Antibody Fv designs against a carrier domain-containing protein

The target is a carrier domain-containing protein from a Gammaproteobacteria bacterium: MNAVEMEIAQALRKELGRDVHATDSLGSLGMDSLRMAQLATELEQRFGIRVDEELLDVETVEELTEYVRSRCTSP

Starting heavy chain (HC) and light chain (LC), each numbered sequentially: VH: QVQLQQSGAELVKPGASVKLSCKASGYIFDKSSFQWVKQRPGQGLEWIGEIDPSDGGTNYNQKFKGKATLTVDTSSSTAYMQLSSLTSEDSAVYYCANSVFQINYWGQGTTLTVSS VL: DVVMTQTPLSLPVSLGDQASISCRSSQSIVNSKGNTHLHWYLQKPGQSPKLLIYKVSKRQSGVPDRFSGSGSGTDFTLKISRVEAEDLGVYFCSQYLDNTYTFGGGTKLEIK

Computed backbone of the complex, before any changes:
């Protein structure tokens, strides 16, 4: 598990109060639009990225990890 | 529930500047970006830009760089848009909107009239 | 820059008719993940726009199922299966790509 995956898992555990797995659906974990907005702010601060509307494309924990990882390599 | 309350209508002369406001109330208004949109009569909607209240970061439509300046006051949960060097082409209704996902919460709009 | 072109500009209908509104982008609006952020709004007279459909075909909460969206690539369609009086107003499409929003010019749905 790489550092981005571990950081994402930690952020989700903090937000949801339980462990998560890569294939978990964010919807089934209880991530509604409000909680996703709160998570977006934390992701921006943890990873130094700008979250955009493409966060709407993210449905699973592993997709969230890839969303973040792909933006860490952009200016 | 999220509500966006915009400032009242403005009547101004060409060449002046105006500062429009958008006060947010509701859930996490200081955690989501404010969007600004222009609508002239008989014309479509034009995205002006956005501001992230968490760091004050802005992103502008190139057409509006130099025309619009976006700021935010997080202590009052209010976003501002200043429009400079006004001309009659700036006469429009201006909306603020809040978007974490799709743009989903719109203010009521502020009518700006630029008239000699 | 992406340009969104709506047709028709005005669509006169009778209540109960089917209505079809087209939105065309000047280039593909499919993002790097293969998703399309094309949305539809209705602006009723004297009101701000309201979101109806997001990501081509997904209905916003509270939107009746007589509204449906479809399309891919550059060609998109909003359909209303049976027009009701509350559906009258101006419909806008929008797109999001590369940190930029672009709106269509609008289609006025009105009684003939």
């Amino acid at each position: 598990m790489n550092a981005v995956e571990m950081e994402i898992a930690q952020a989700l555990r903090k937000e949801l109060g339980r462990d998560v797995h890569a294939t978990d659906s964010l919807g089934s974990l209880g991530m509604d639009s409000l909680r996703m907005a709160q998570l977006a702010t934390e992701l921006e601060q943890r990873f130094g990225i700008r979250v955009d509307e493409e966060l709407l494309d993210v449905e699973t924990v592993e997709e969230l990890t890839e969303y973040v990882r792909s933006r860490c390599t952009s200016p | 529930q999220v509500q966006l309350q915009q400032s009242g209508a403005e009547l101004v002369k060409p060449g002046a500047s105006v500062k429009l406001s958008c006060k947010a109330s509701g859930y996490i208004f200081d955690k989501s970006s404010f969007q600004w949109v222009k609508q002239r009569p008989g014309q479509g909607l034009e995205w002006i830009g956005e501001i992230d209240p968490s760091d004050g970061g802005t992103n502008y439509n190139q057409k509006f760089k130099g025309k619009a300046t976006l700021t935010v006051d997080t202590s009052s949960s209010t976003a501002y848009m200043q429009l400079s060097s006004l001309t009659s082409e700036d006469s429009a209704v201006y909306y603020c909107a809040n978007s974490v996902f799709q743009i989903n919460y719109w203010g009521q709009g502020t009518t700006l009239t630029v008239s000699s | 820059d992406v340009v969104m072109t709506q047709t028709p500009l005005s669509l006169p209908v009778s209540l109960g008719d089917q209505a079809s509104i087209s939105c065309r982008s000047s280039q593909s609006i499919v993002n790097s993940k293969g998703n399309t952020h094309l949305h539809w709004y209705l602006q009723k007279p004297g009101q701000s726009p309201k979101l109806l459909i997001y990501k081509v075909s997904k209905r916003q909460s509270g939107v009746p199922d007589r509204f449906s969206g479809s399309g891919s690539g550059t060609d998109f369609t909003l359909k209303i299966s049976r027009v009701e009086a509350e559906d009258l107003g101006v419909y806008f499409c929008s797109q999001y790509l590369d940190n930029t929003y672009t709106f269509g010019g609008g289609t006025k749905l009105e009684i003939k």

All structures and effects described here are computer predictions, and no binding has been measured.

1. Problem: LC Asn31 and Tyr101 hydrogen-bond to target Asp57 and Glu53, respectively. What does LC p.Asn31Tyr + p.Tyr101Arg do? Solution: Predicted affinity falls, and the starting design remains the parent sequence. The model cannot place this variant reliably; disturbing two bonds to acidic side chains may be the cause.

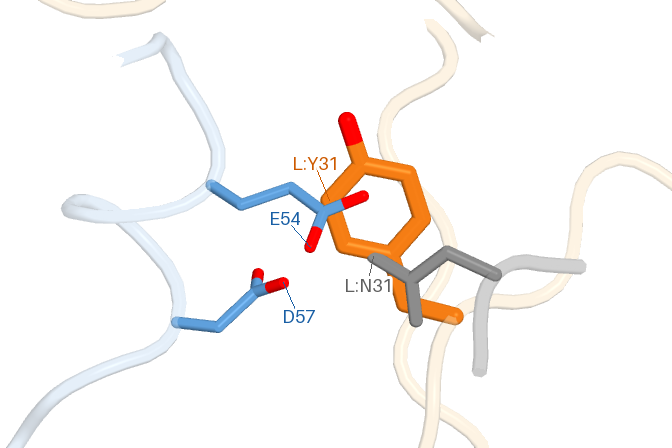
LC p.Asn31Tyr overlaid on the parent pose near target Glu54 and Asp57, with old side chains gray, new ones orange and target residues blue. These views use one predicted model apiece and draw its polar contacts as dashes; only those that persist from model to model count as bonds in the text.

2. Problem: HC Phe29 has no stable contact, while HC Asp52 forms a salt bridge with target Arg50. How does HC p.Phe29Tyr + p.Asp52Lys fare? Solution: Predicted binding is improved, and this becomes the parent sequence. Lys52 pairs with target Glu44, lies against Arg50 and hydrogen-bonds to the Val51 backbone. Its reach may help, although Tyr29, still without steady contact, could contribute indirectly.

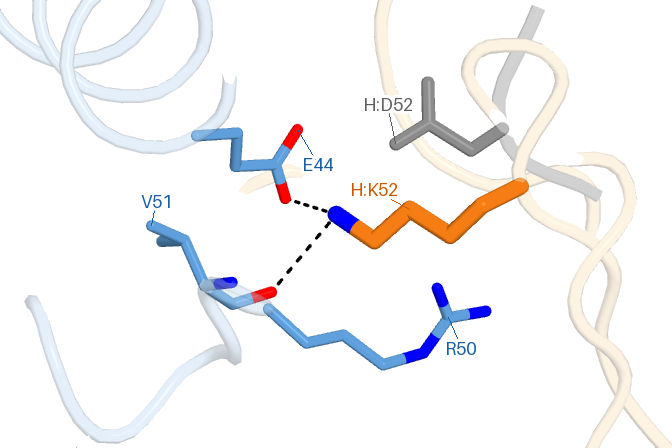
HC p.Asp52Lys with target Glu44, Arg50 and Val51.

3. Problem: HC Thr58 grazes target Arg50, HC Ile103 has no steady partner, and LC His37 hydrogen-bonds to target Glu53 and Asp57. What follows from HC p.Thr58Leu + p.Ile103Glu + LC p.His37Ser? Solution: Predicted affinity falls sharply, with no dependable pose. Serine is probably too short to bridge both acids.

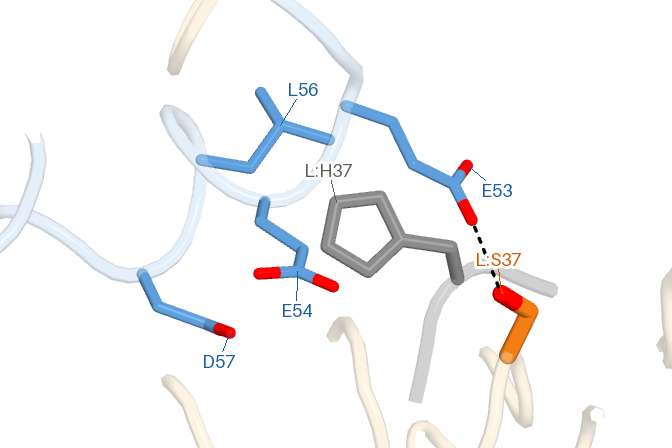
LC p.His37Ser with target Glu53, Glu54, Leu56 and Asp57.

4. Problem: HC Phe101 packs against target Met36, Leu55 and Leu56; LC Asn31 and Asn35 meet target Asp57, and LC Asn99 brushes Asp52. What about HC p.Phe101Tyr + LC p.Asn31Lys + p.Asn35Gln + p.Asn99Leu? Solution: Predicted binding is greatly reduced and the placement is uncertain. A hydroxyl may suit that hydrophobic patch poorly, though any of the replacements could be responsible.

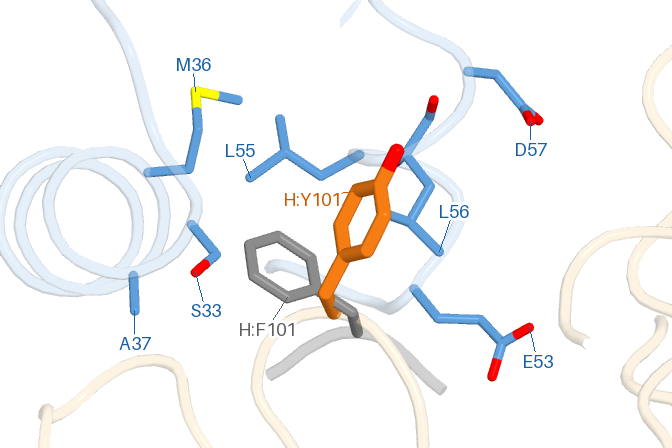
HC p.Phe101Tyr overlaid on the parent pose near target Met36, Leu55 and Leu56.

5. Problem: HC Asp30 and LC Gln60 lack steady contacts, HC Lys31 skims target Thr41, and LC Tyr101 hydrogen-bonds to target Glu53. What does HC p.Asp30Pro + p.Lys31Tyr + LC p.Gln60Glu + p.Tyr101Phe do? Solution: The fall in predicted affinity is large, and no trustworthy pose emerges. Phenylalanine lacks the hydroxyl that bonds to Glu53, one plausible cost.

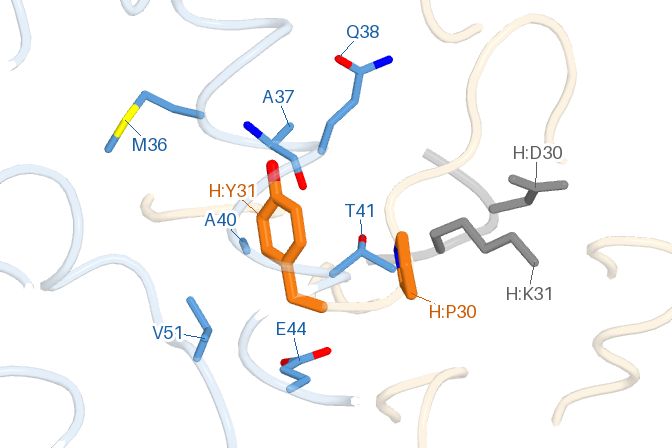
HC p.Asp30Pro + p.Lys31Tyr overlaid on the parent pose near target Ala37, Thr41 and Glu44.

6. Problem: HC Lys52 pairs with target Glu44, while LC Asn31 and His39 hydrogen-bond to target Asp57 and Glu53. How does HC p.Lys52Ser + LC p.Asn31Asp + p.His39Glu compare? Solution: Predicted binding is much reduced, without a reliable pose. Both LC replacements bring negative charge toward target acids, so repulsion is likely.

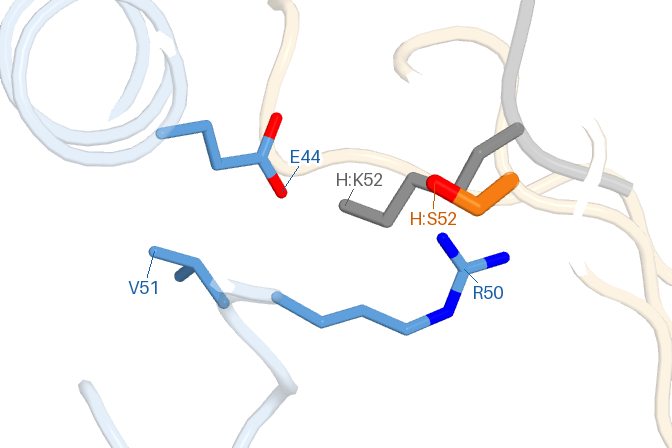
HC p.Lys52Ser overlaid on the parent pose near target Glu44, Arg50 and Val51.

7. Problem: HC Tyr27 grazes target Gln38, HC Val100 rests on target Ala37, and LC Asn35 on target Asp57. What comes of HC p.Tyr27Phe + p.Val100Asp + LC p.Asn35Pro? Solution: Predicted affinity falls steeply, leaving the pose in doubt. Burying aspartate against alanine is probably costly, and proline may distort the LC loop.

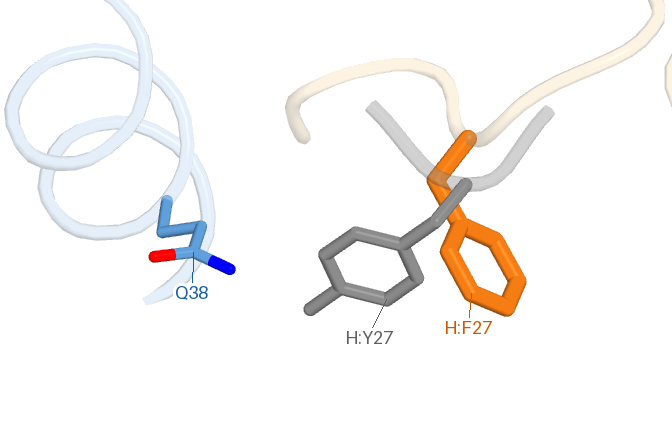
HC p.Tyr27Phe overlaid on the parent pose near target Gln38.

8. Problem: HC Lys31 only skims target Thr41, and LC Asn35 lies against target Asp57. What is the effect of HC p.Lys31Arg + LC p.Asn35Asp? Solution: Predicted binding is strongly reduced. Aspartate could repel Asp57, but without a credible pose the cause stays open.

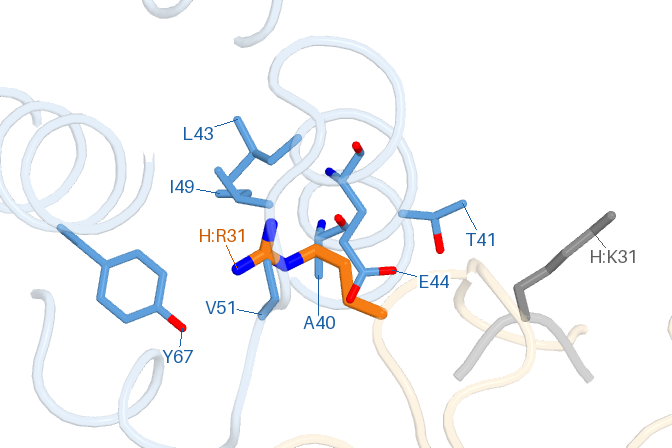
HC p.Lys31Arg overlaid on the parent pose near target Ala40, Thr41, Glu44 and Val51.

9. Problem: HC Ile28 touches target Leu34 and Ala37, HC Lys52 pairs with Glu44, the HC Gly57 backbone bonds to Arg50, and LC His37 bridges Glu53 and Asp57. What about HC p.Ile28Thr + p.Lys52Glu + p.Gly57Ser + LC p.His37Asn? Solution: Predicted affinity falls a long way, and the model finds no convincing placement. Several contacts are disturbed together, and HC Glu52 may repel target Glu44.

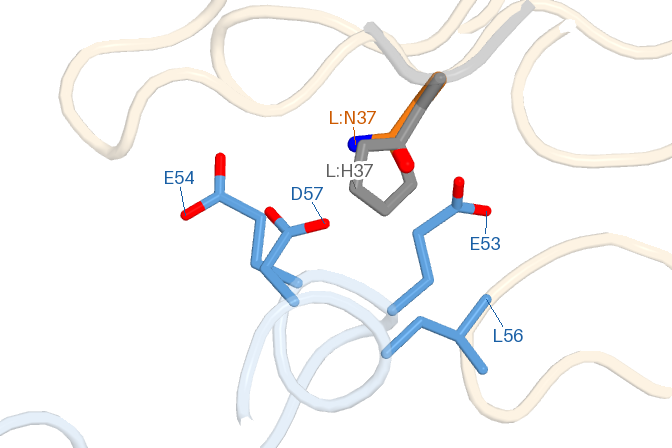
LC p.His37Asn overlaid on the parent pose near target Glu53, Leu56 and Asp57.

10. Problem: HC Asp30 has no steady partner and HC Lys31 hardly reaches target Thr41. What does HC p.Asp30Pro + p.Lys31Arg do? Solution: Predicted binding is reduced, with an uncertain pose. The old contacts are too sparse to explain why.

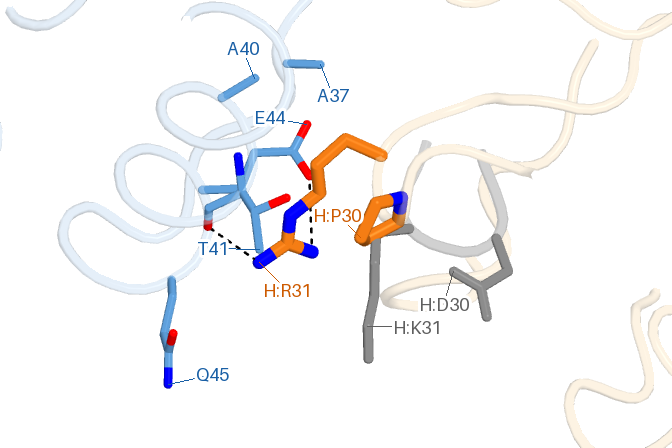
HC p.Asp30Pro + p.Lys31Arg with target Ala37, Thr41 and Glu44.

11. Problem: HC Ile51 makes no stable contact, whereas HC Lys52 engages target Glu44, Arg50 and Val51. How does HC p.Ile51Asn + p.Lys52Gln fare? Solution: Predicted binding is essentially unchanged, so design 2 stays the parent sequence. Gln52 keeps only the packing against Arg50, and HC Phe101 gains target Ala37. The Glu44 salt bridge therefore seems dispensable here.

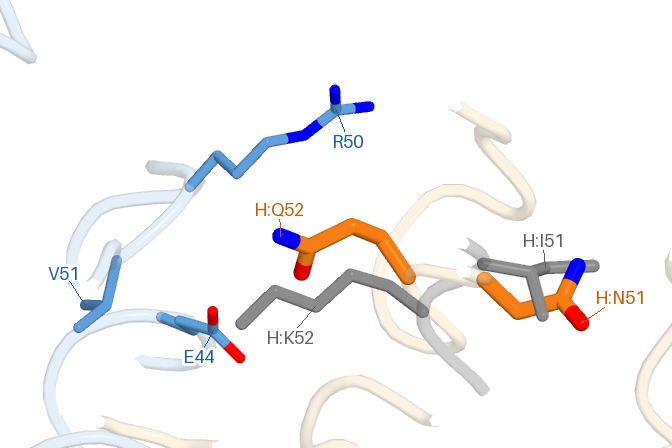
HC p.Ile51Asn + p.Lys52Gln with target Glu44, Arg50 and Val51.

12. Problem: HC Lys31 skims target Thr41, HC Asn59 has no steady contact, and LC Asn35 adjoins target Asp57. What follows from HC p.Lys31Arg + p.Asn59Trp + LC p.Asn35Asp? Solution: Predicted affinity rises, giving a new parent sequence. Arg31 packs against target Ala40 and bonds to Thr41 and the Val51 backbone, Trp59 lies against target Arg50, and Asp35 stays beside Asp57 despite their like charges. Only Trp59 separates this from design 8, so it makes the difference in this background, perhaps because its broad ring suits arginine's flat, charged end.

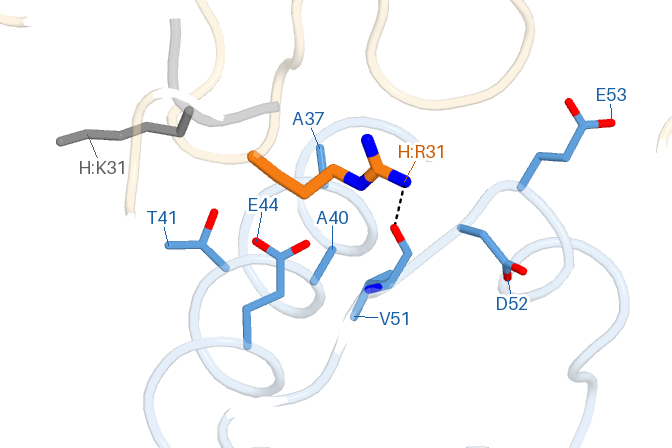
HC p.Lys31Arg with target Ala40, Thr41, Glu44 and Val51.

13. Problem: HC Asp30 touches target Thr41, HC Val100 touches Ala37, HC Phe101 contacts Met36, Glu53, Leu55 and Leu56, and LC Asp35 adjoins Asp57. What does HC p.Asp30Glu + p.Val100Ile + p.Phe101Trp + LC p.Asp35Glu do? Solution: Predicted binding is greatly reduced. The pose shifts: Glu30 loses contact, Ile100 moves to target Leu56, and Trp101 keeps only Met36 and Leu56, while LC Glu35 still faces Asp57. The bulkier HC side chains may not fit the original site.

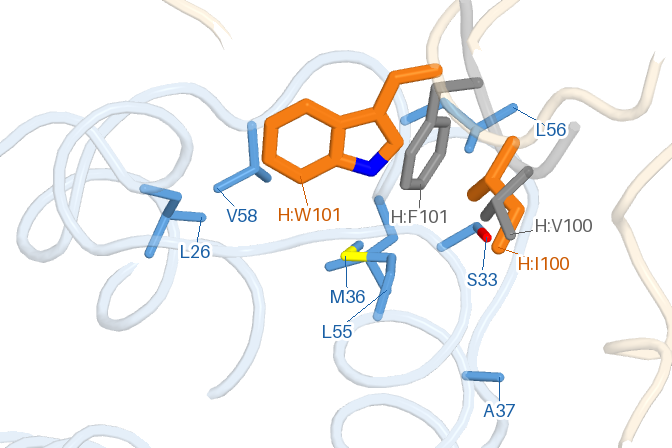
HC p.Val100Ile + p.Phe101Trp near target Met36, Ala37 and Leu56, with the parent overlaid on the new pose.

14. Problem: HC Asp30 touches target Thr41 and HC Pro53 has no steady partner; HC Gln102 brushes target Glu53 and Leu56, and LC Asn99 brushes Arg50 and Asp52. What about HC p.Asp30Pro + p.Pro53Leu + p.Gln102Leu + LC p.Asn99Gly? Solution: Predicted affinity rises, and these replacements enter the parent sequence. Pro30 settles against target Leu34, Ala37 and Gln38, Leu102 against Glu53 and Leu56, and the Gly99 backbone bonds to Arg50; Leu53 makes no steady contact. HC Phe101 also gains target Ala40 and Val51. Closer hydrophobic packing probably helps, though no single replacement can be credited, and Pro30 also appears in designs 5 and 10.

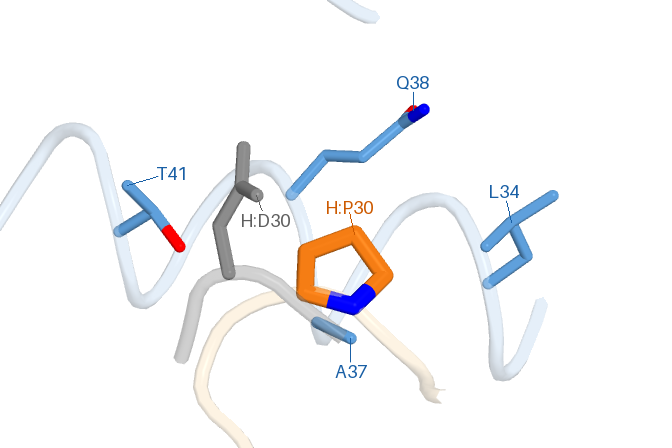
HC p.Asp30Pro with target Leu34, Ala37, Gln38 and Thr41.

15. Problem: HC Phe101 spans a patch from target Met36 to Leu56, LC Asp35 adjoins Asp57, LC His37 bonds to Glu53 and Asp57, and LC His39 to Glu53. How does HC p.Phe101Leu + LC p.Asp35Gly + p.His37Ser + p.His39Asn compare? Solution: Predicted affinity falls heavily. Leu101 reaches only target Leu55 and Leu56, Gly35 hardly meets Asp57, and Ser37 loses both hydrogen bonds, although Asn39 keeps its own. The smaller side chains probably leave the interface underfilled.

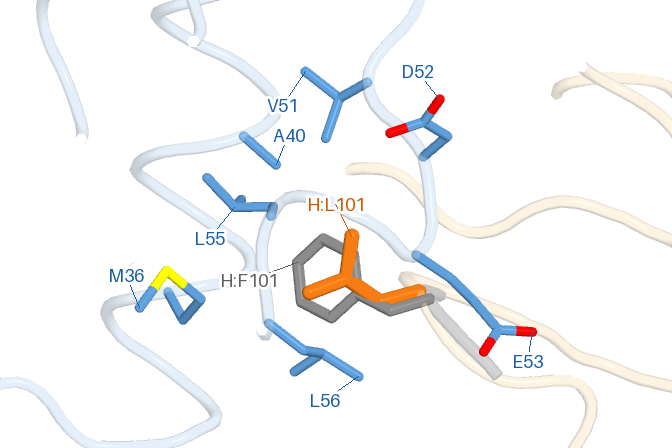
HC p.Phe101Leu with target Met36, Ala40, Val51, Leu55 and Leu56.

16. Problem: HC Pro30 rests on target Leu34, Ala37 and Gln38, HC Trp59 on Arg50, and HC Leu102 on Glu53 and Leu56. What comes of HC p.Pro30Thr + p.Trp59Asn + p.Leu102Pro? Solution: Predicted binding is much reduced. Thr30 and Asn59 hold no steady contact, Pro102 keeps only Leu56, and HC Arg31 loses its salt bridge to target Glu44. Lost packing likely loosens the HC loops.

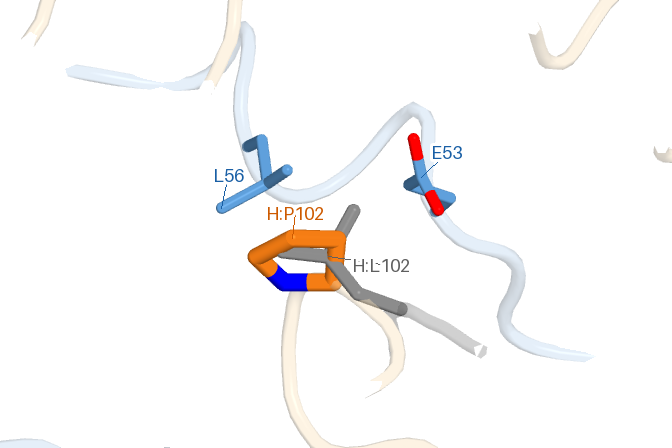
HC p.Leu102Pro with target Glu53 and Leu56.

17. Problem: HC Pro30 lies on the target helix around Ala37, HC Lys52 pairs with target Glu44, and HC Trp59 covers Arg50. What does HC p.Pro30Thr + p.Lys52Asp + p.Trp59Asn do? Solution: Predicted affinity falls sharply. Asp52 regains its salt bridge with target Arg50, but Thr30 merely grazes Thr41 and Asn59 loses contact. The restored charge pair apparently cannot offset the contacts given up.

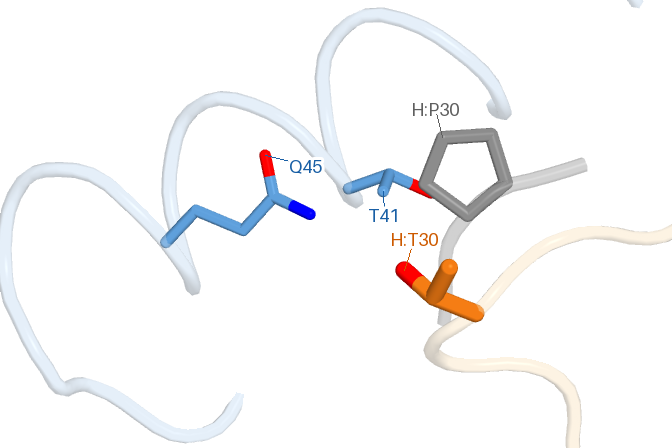
HC p.Pro30Thr near target Thr41 and Gln45, with the parent overlaid on the new pose.

18. Problem: HC Leu102 touches target Glu53 and Leu56; LC Asn31 bonds to Glu54 and Asp57, LC Lys33 to Glu63 and the Asp57 backbone, and LC Asp35 adjoins Asp57. What about HC p.Leu102Val + LC p.Asn31Phe + p.Lys33Arg + p.Asp35Lys? Solution: Predicted binding is strongly reduced. Val102 loses Leu56, Phe31 cannot make the hydrogen bonds, and Arg33 trades Glu63 for Glu54. Lys35 touches Asp57 without a salt bridge, suggesting that added positive charge is no substitute for well-placed bonds.

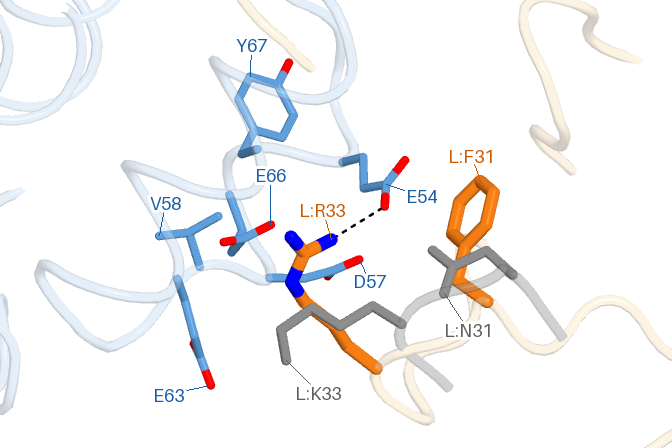
LC p.Asn31Phe + p.Lys33Arg with target Glu54, Asp57 and Glu63.

Design 14 is the best overall, with a confidently modelled interface and predicted binding far better than at the start: VH: QVQLQQSGAELVKPGASVKLSCKASGYIYPRSSFQWVKQRPGQGLEWIGEIKLSDGGTWYNQKFKGKATLTVDTSSSTAYMQLSSLTSEDSAVYYCANSVFLINYWGQGTTLTVSS VL: DVVMTQTPLSLPVSLGDQASISCRSSQSIVNSKGDTHLHWYLQKPGQSPKLLIYKVSKRQSGVPDRFSGSGSGTDFTLKISRVEAEDLGVYFCSQYLDGTYTFGGGTKLEIK

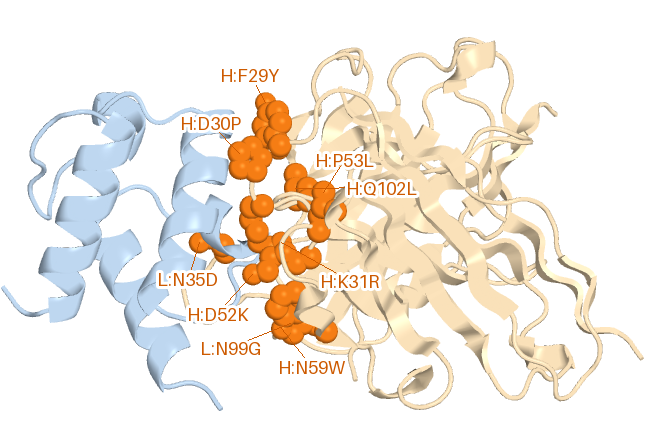
The final complex, with the target pale blue, the binder pale orange and side chains that differ from the start as orange spheres.

The predictions favor a hydrophobic center flanked by well-placed polar groups. HC Phe101 fills the patch around target Met36, Ala40, Val51, Leu55 and Leu56, supported by nonpolar HC Val100 and Leu102. HC Tyr29 and Pro30 cover the helix around target Leu34. HC Arg31 and Lys52 supply long, positive side chains for target Glu44, although the lysine appears replaceable by glutamine in an earlier parent. Target Arg50 takes the broad ring of HC Trp59, a salt bridge from HC Glu50 and a backbone bond from LC Gly99.

For the acidic stretch from target Asp52 to Asp57, the predictions favor hydrogen-bond donors at LC Asn31, His37, His39, Tyr96 and Tyr101, with LC Lys33 and Lys55 pairing with target Glu63 and Asp57. They argue against resizing HC Phe101, shortening LC His37, giving up HC Trp59 or replacing donors with acids, though LC Asp35 is tolerated. Since replacements are always tested in combination, most of these preferences remain inferences.